# Shaping a nanobody to an S1 domain

A phenylalanine sits in a loop beside a patch of strands bearing both greasy and charged side chains. This is our site on an S1 RNA-binding domain-containing protein from Actinomycetes. What should a nanobody offer it?

Target sequence: MTETLLSSGDEIAVTITAVKPFGMFVETAAGVPGLVRGSGADIGDVVRVGVVEFDPAARRFSATLA

Starting nanobody: DVQLVESGGGLVQPGGSLRLSCAYSGSIISIWAIDWYRQAPGKERELVAGILIGIGNYADSTNYADSVKGRFTISRDSAKNTVYLQMNSLKPEDTAVYYCNAFYRGSGGFRDYWGQGTQVTVSS

Here is the predicted structure of the unmutated complex.
């Protein structure tokens, strides 16, 4: 099985694709969507994040700003 | 698609409590956030509280508007597909129609889905 695209502790670059008051929604270069808690970045920004968890069934991850 | 049904609104005295429910349907894996907003007559809709849906029970993140912190609590019962807003120490200023919103990721990206609203009236 090759569904593990990201691992906890990975530091990666992601692009902000949507924002809400309490959270930022991102994608990796491969298009894997994720949630970053926090605010302050704008749609289109590239930021570095530390992966907290990846769910292969949902193909989504959670992360924190690096 | 997702449907949202709010319930639990009503008339209550100042200092009282109400619990609102937002029952959601559709693919839960596609719902990334559920928020409560409110709108009083003549005012803009404002965010009250929200839950960012964590994956694999990785911590849901809850957040509150300053005006309700310490009085309102948002929670999620994933077994019942329901988000609750417990509203304590209600004030006349809390009078509004309360709306549930889901931030849903489908094939075309993220979309907001809204419930029909439930009226909360706090009156002495």

Every structure and binding effect here is computed, and none has been measured. Residues are numbered sequentially along each chain, not by an antibody scheme. Mutations are always in the nanobody, and the residues they touch belong to the target. Each variant is compared with its parent, the best design so far.

## Ile29Val and Phe103Tyr

Ile29 rests on the target's Ala58, and Phe103 on Ala18, Lys20 and Phe25. Do such conservative swaps matter? Predicted affinity decreases. The model finds no reliable pose, so the cause stays open.

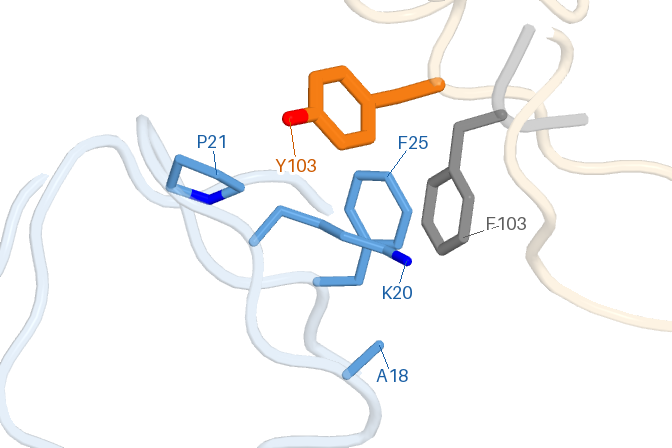
Phe103Tyr near the target's Ala18, Lys20 and Phe25, with the old side chain gray, the new one orange and target residues blue. Here and below, any dashes link polar atoms that lie close in one sampled model; the text goes by what most predictions agree on, which may be fewer bonds.

## Ile55Arg and Arg105Glu

Ile55 lies against the target's Asp55, Arg60 and Phe61, while Arg105 pairs with Glu27 and touches Pro33. What happens when these charges change? The variant is far less likely to bind, by the model. Its pose is uncertain, but each mutation may face a like charge, at Arg60 and Glu27 respectively.

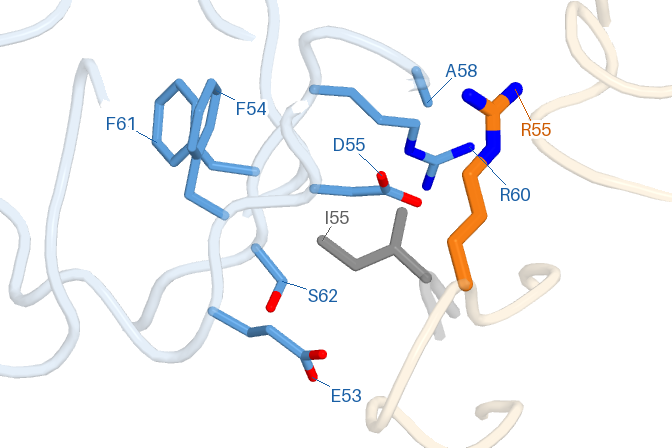
Ile55Arg laid onto the parent's pose, near the target's Asp55, Arg60 and Phe61.

## Tyr58Arg and Phe103Leu

Tyr58 hydrogen-bonds to the target's Arg37 and touches Val52 and Ser62; Phe103 covers Ala18, Lys20 and Phe25. Can both rings go? Their replacement is predicted to diminish binding. No dependable pose emerges, though repulsion from Arg37 is plausible.

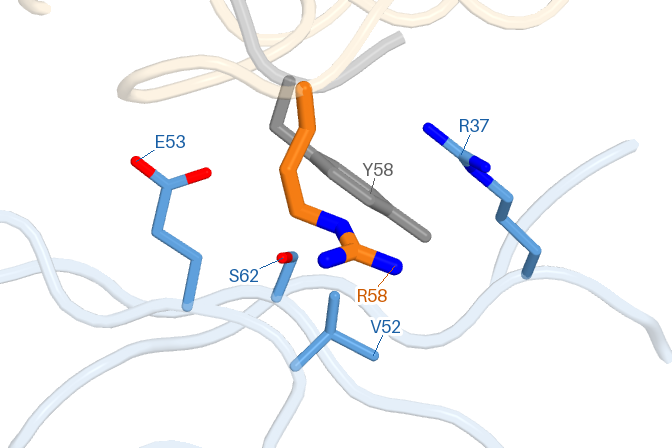
Tyr58Arg laid onto the parent's pose, near the target's Arg37, Val52 and Ser62.

## Ile53Phe and Phe103Ser

Ile53 bonds through its backbone to the target's Arg60, and Phe103 spans Ala18, Lys20 and Phe25. What if one gains a ring and the other loses one? The modelled interface deteriorates. Phe53 loses that bond and only grazes Leu35. Ser103 hydrogen-bonds to Lys20 and touches Phe25 but misses Ala18, probably covering too little surface.

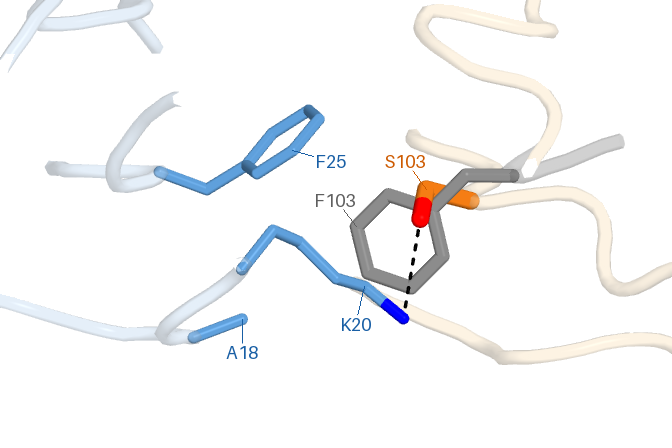
Phe103Ser beside the target's Ala18, Lys20 and Phe25.

## Ala33Ile and Gly56Leu

Ala33 has no stable contact, and Gly56 only brushes the target's Glu53 and Asp55. Is there room for more? Predicted affinity increases greatly, and this variant becomes the parent. Ile33 packs against Lys20, Phe22 and Phe25, and Leu56 against Glu53 and Asp55. Both probably fill empty space, since even charged residues offer carbon stems to lean on. The gain comes although the nanobody's Asp35 loses its salt bridge to Lys20.

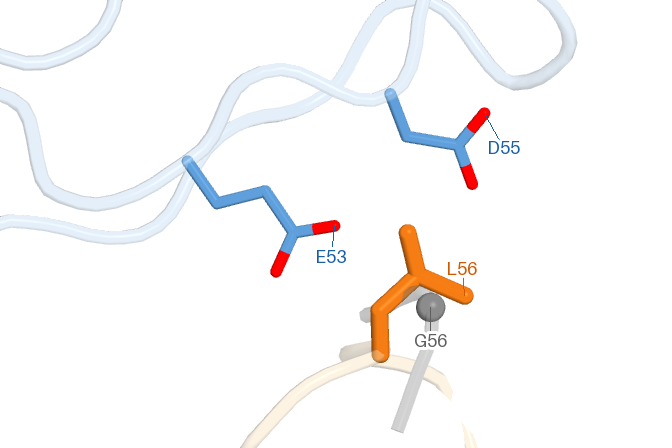
Gly56Leu beside the target's Glu53 and Asp55.

## Ile33Tyr and Tyr58Pro

Ile33 meets the target's Lys20, Phe22 and Phe25; Tyr58 leans on Arg37 and Ser62. How do tyrosine and proline fare? The modelled interface deteriorates sharply. Tyr33 keeps the same partners, while Pro58 has no lasting contact. Crowding at 33 or a constrained backbone at 58 could be responsible.

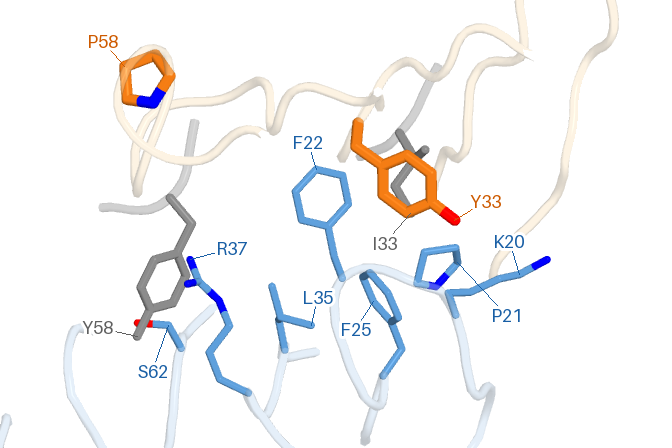
Ile33Tyr and Tyr58Pro near the target's Lys20, Phe22, Phe25, Arg37 and Ser62.

## Gly54Asp and Asp112Glu

Gly54 makes a backbone hydrogen bond to the target's Arg60, and Asp112 hardly reaches Lys20. Do these acids suit such basic neighbours? Predicted affinity falls steeply, and the parent stays. Yet Asp54 forms a salt bridge with Arg37, and Glu112 with Lys20. These may not repay the cost of shedding water, or of losing glycine's flexibility and its bond.

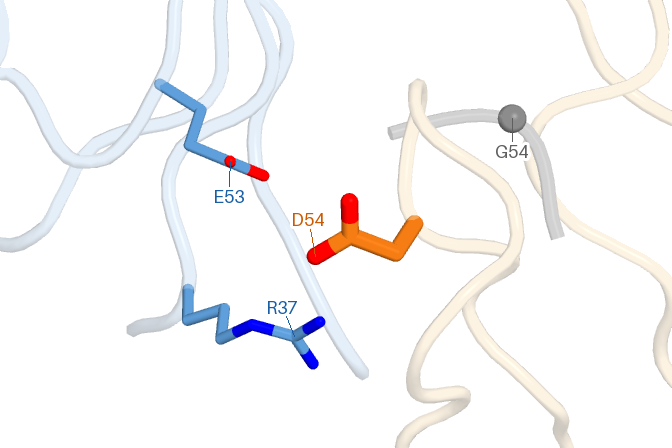
Gly54Asp near the target's Arg37 and Glu53, with the parent laid onto the new pose.

## Gly50Ser and Ile51Leu

Both old residues just skim the target's Phe22. What do small changes here do? By the model, the variant is much less likely to bind. Ser50 now packs on Phe22 and Leu51 still skims it, but the nanobody's Leu47, Ile55 and Tyr58 each lose a partner. Perhaps CDR2 shifts.

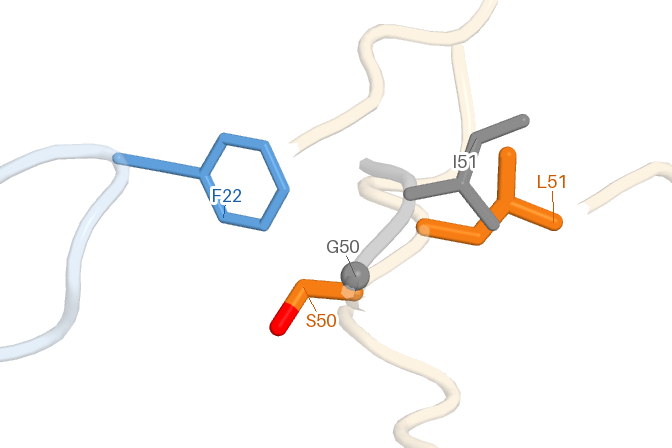
Gly50Ser and Ile51Leu beside the target's Phe22.

## Leu52Val and Gly109Arg

Leu52 bridges the target's Phe22 and Leu35, while Gly109 lightly touches Glu27. What comes of shortening one and charging the other? The pair is predicted to diminish binding greatly. Val52 seems too short to reach Leu35, and Arg109 finds no steady partner.

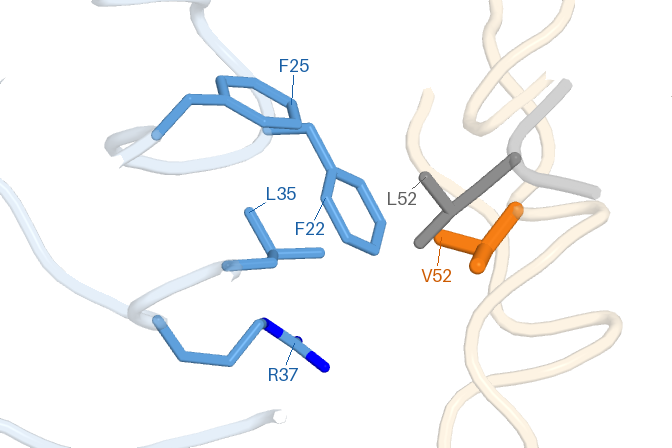
Leu52Val near the target's Phe22, Phe25, Leu35 and Arg37.

## Ile33Leu and Ile51Val

Ile33 contacts the target's Lys20, Phe22 and Phe25, and Ile51 grazes Phe22. Are aliphatic residues interchangeable? Predicted affinity decreases. Val51 still grazes Phe22, but Leu33 loses Phe25, suggesting that branching matters as well as size.

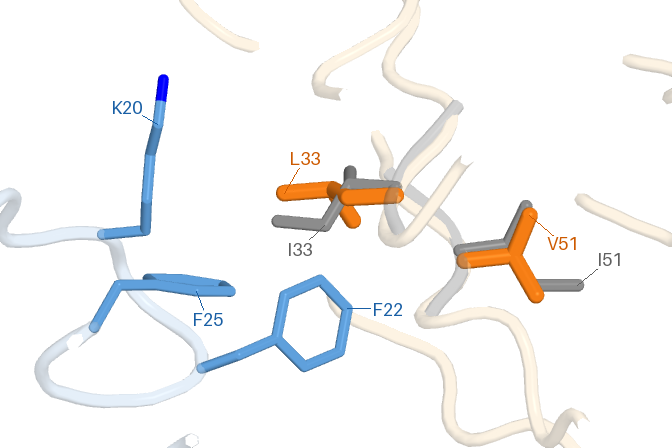
Ile33Leu and Ile51Val near the target's Lys20, Phe22 and Phe25.

## Ile31Leu and Asp112Glu

Ile31 is in faint contact with the target's Arg60, as Asp112 is with Lys20. Does the interface notice changes at its margins? It deteriorates badly in the model, with no trustworthy pose to explain why. Glu112 features in both this setback and an earlier one, but never alone.

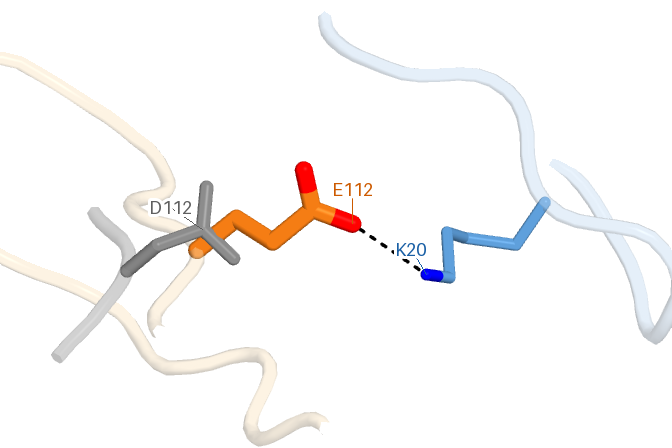
Asp112Glu beside the target's Lys20.

## Tyr58Ser and Arg105Ile

Tyr58 touches the target's Arg37 and Ser62. Arg105 pairs with Glu27, rests on Pro33 and bonds to the Gly31 backbone. How much do these contacts count? Predicted affinity is about unchanged, and the parent is kept. Ser58 has no stable partner and Ile105 retains only Pro33, so the ring and the salt bridge both appear dispensable.

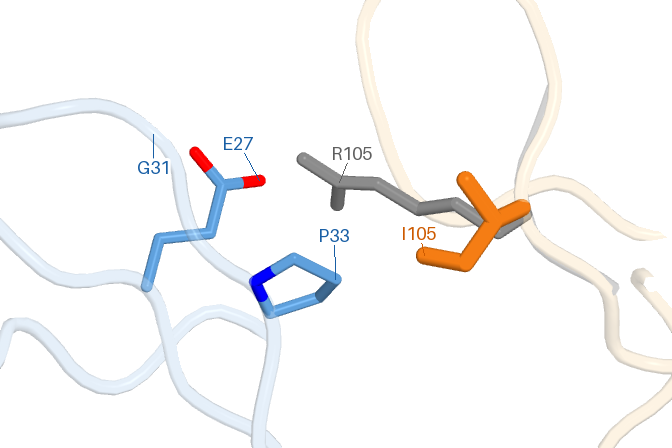
Arg105Ile near the target's Glu27, Gly31 and Pro33.

## Ile28Ser and Arg105Tyr

Ile28 has no steady contact, while Arg105 engages the target's Glu27, Gly31 and Pro33. Can tyrosine stand in for arginine? The mutations are predicted to boost binding, and both carry forward. Ser28 brushes Arg60. Tyr105 hydrogen-bonds to Glu27 and the Gly31 backbone and packs on Glu27 and Pro33. A ring with a polar tip plausibly suits this mixed surface, though Ser28 may contribute.

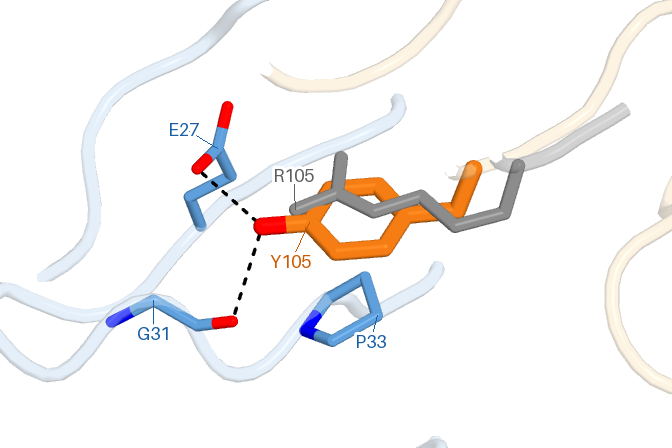
Arg105Tyr near the target's Glu27, Gly31 and Pro33.

## Ile29Ala and Leu52Trp

Ile29 touches the target's Ala58 and bonds through its backbone to Arg60; Leu52 sits among Phe22, Phe25 and Leu35. What if one shrinks and the other grows? Predicted affinity drops sharply. Ala29 loses its contacts, and Trp52 meets Leu35 and Arg37. The nanobody's Ile33 also loses Lys20 and Phe22, as though the big ring pries the surfaces apart.

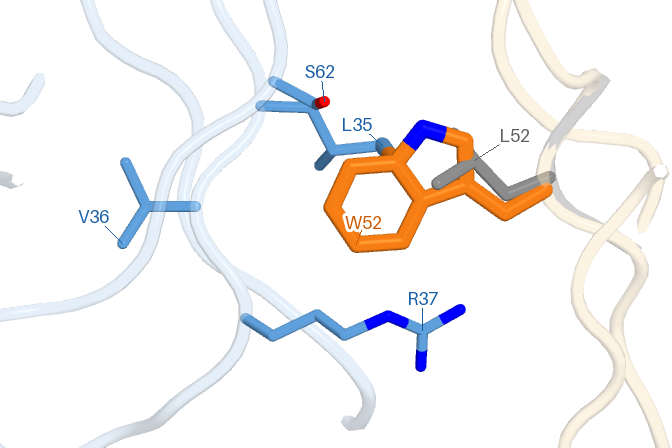
Leu52Trp near the target's Leu35 and Arg37, with the parent laid onto the new pose.

## Leu56Asn and Phe110Gln

Leu56 lies on the target's Glu53 and Asp55, and Phe110 on Phe25 and Pro33. How do amides compare? The variant is far less likely to bind, by the model. Asn56 hydrogen-bonds to Glu53 but leaves Asp55, and Gln110 merely grazes Thr17 and Ala18. Lost nonpolar packing probably outweighs the new bond.

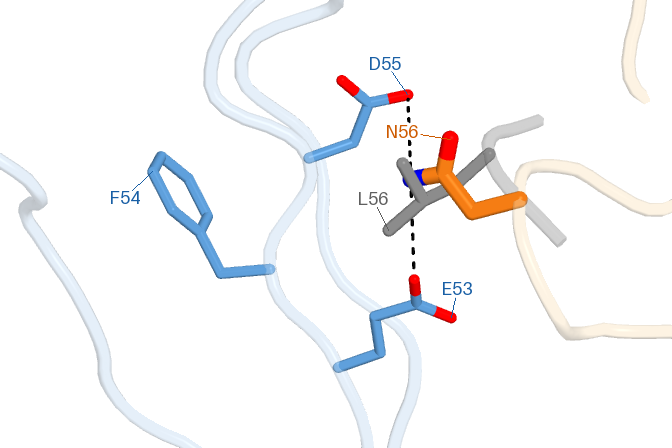
Leu56Asn near the target's Glu53, Phe54 and Asp55.

## Ile55His and Asn57Ser

Ile55 packs against the target's Asp55 and Arg60, and Asn57 hydrogen-bonds to Glu53. Do histidine and serine fit here? The modelled interface improves, giving a new parent. His55 keeps that packing and hydrogen-bonds to Asp55. Ser57 holds Glu53 through both side chain and backbone, and the nanobody's Tyr58 now bonds to Arg60. These polar groups likely complement the charged strands.

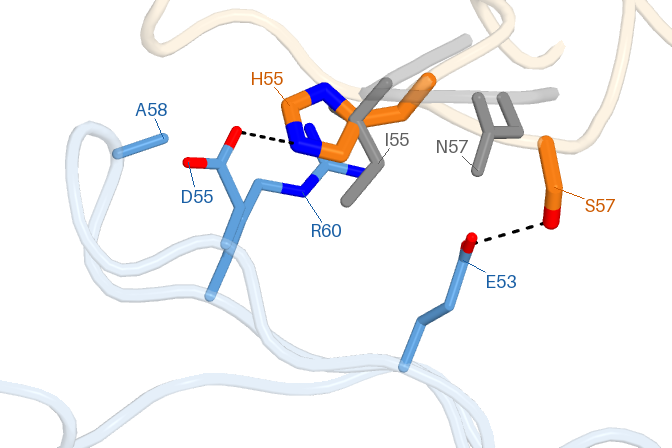
Ile55His and Asn57Ser near the target's Glu53, Asp55 and Arg60.

## His55Ile and Leu56Gly

His55 bonds to the target's Asp55 and touches Arg60; Leu56 covers Glu53 and Asp55. What if both revert to their starting residues? Predicted affinity decreases. Ile55 meets Arg60 and Ser62, and Gly56 scarcely reaches Glu53. Backbone bonds to Arg60 return elsewhere, but apparently cannot make up for releasing Asp55.

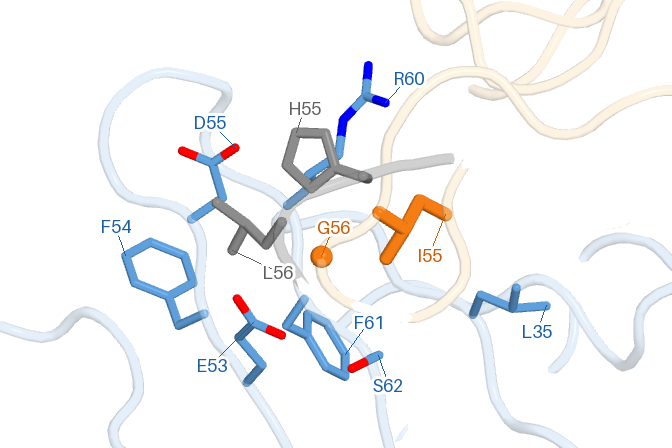
His55Ile and Leu56Gly near the target's Glu53, Asp55, Arg60 and Ser62.

## What the target wants

The best design carries Ile28Ser, Ala33Ile, Ile55His, Gly56Leu, Asn57Ser and Arg105Tyr. The model is confident of its interface and rates it far more likely to bind than the start.

Final nanobody: DVQLVESGGGLVQPGGSLRLSCAYSGSSISIWIIDWYRQAPGKERELVAGILIGHLSYADSTNYADSVKGRFTISRDSAKNTVYLQMNSLKPEDTAVYYCNAFYYGSGGFRDYWGQGTQVTVSS

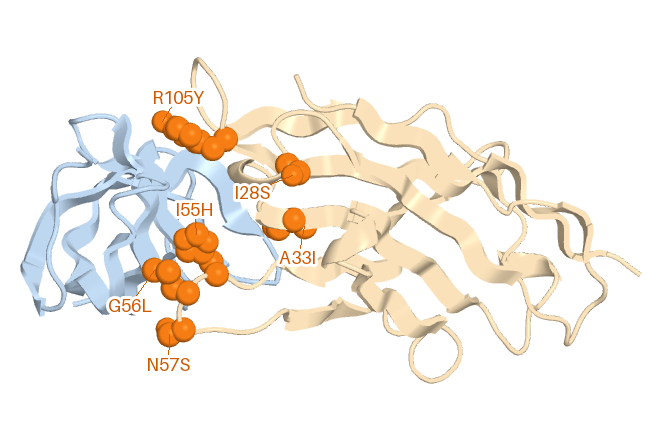
The final complex, with the target pale blue, the nanobody pale orange and side chains that differ from the start as orange spheres.

Mutations came in pairs, so individual preferences are inferences. Around the target's Phe22, Phe25, Pro33 and Leu35, the predictions favor closely fitted nonpolar side chains: the nanobody's Ile33, Leu52, Phe103 and Phe110, alongside Trp32, which was never varied. Along the target's Glu53 and Asp55, they favor hydrogen bonding from His55 and Ser57, with Leu56 packed between these two. Against the target's Glu27, Gly31 and Pro33, they favor tyrosine at 105.

The predictions discourage resizing Leu52, reshaping Ile33, replacing Phe103, and substituting the nanobody's glycines at 50 and 54. They also argue against placing like charges together, or giving up snug packing for a new salt bridge or hydrogen bond.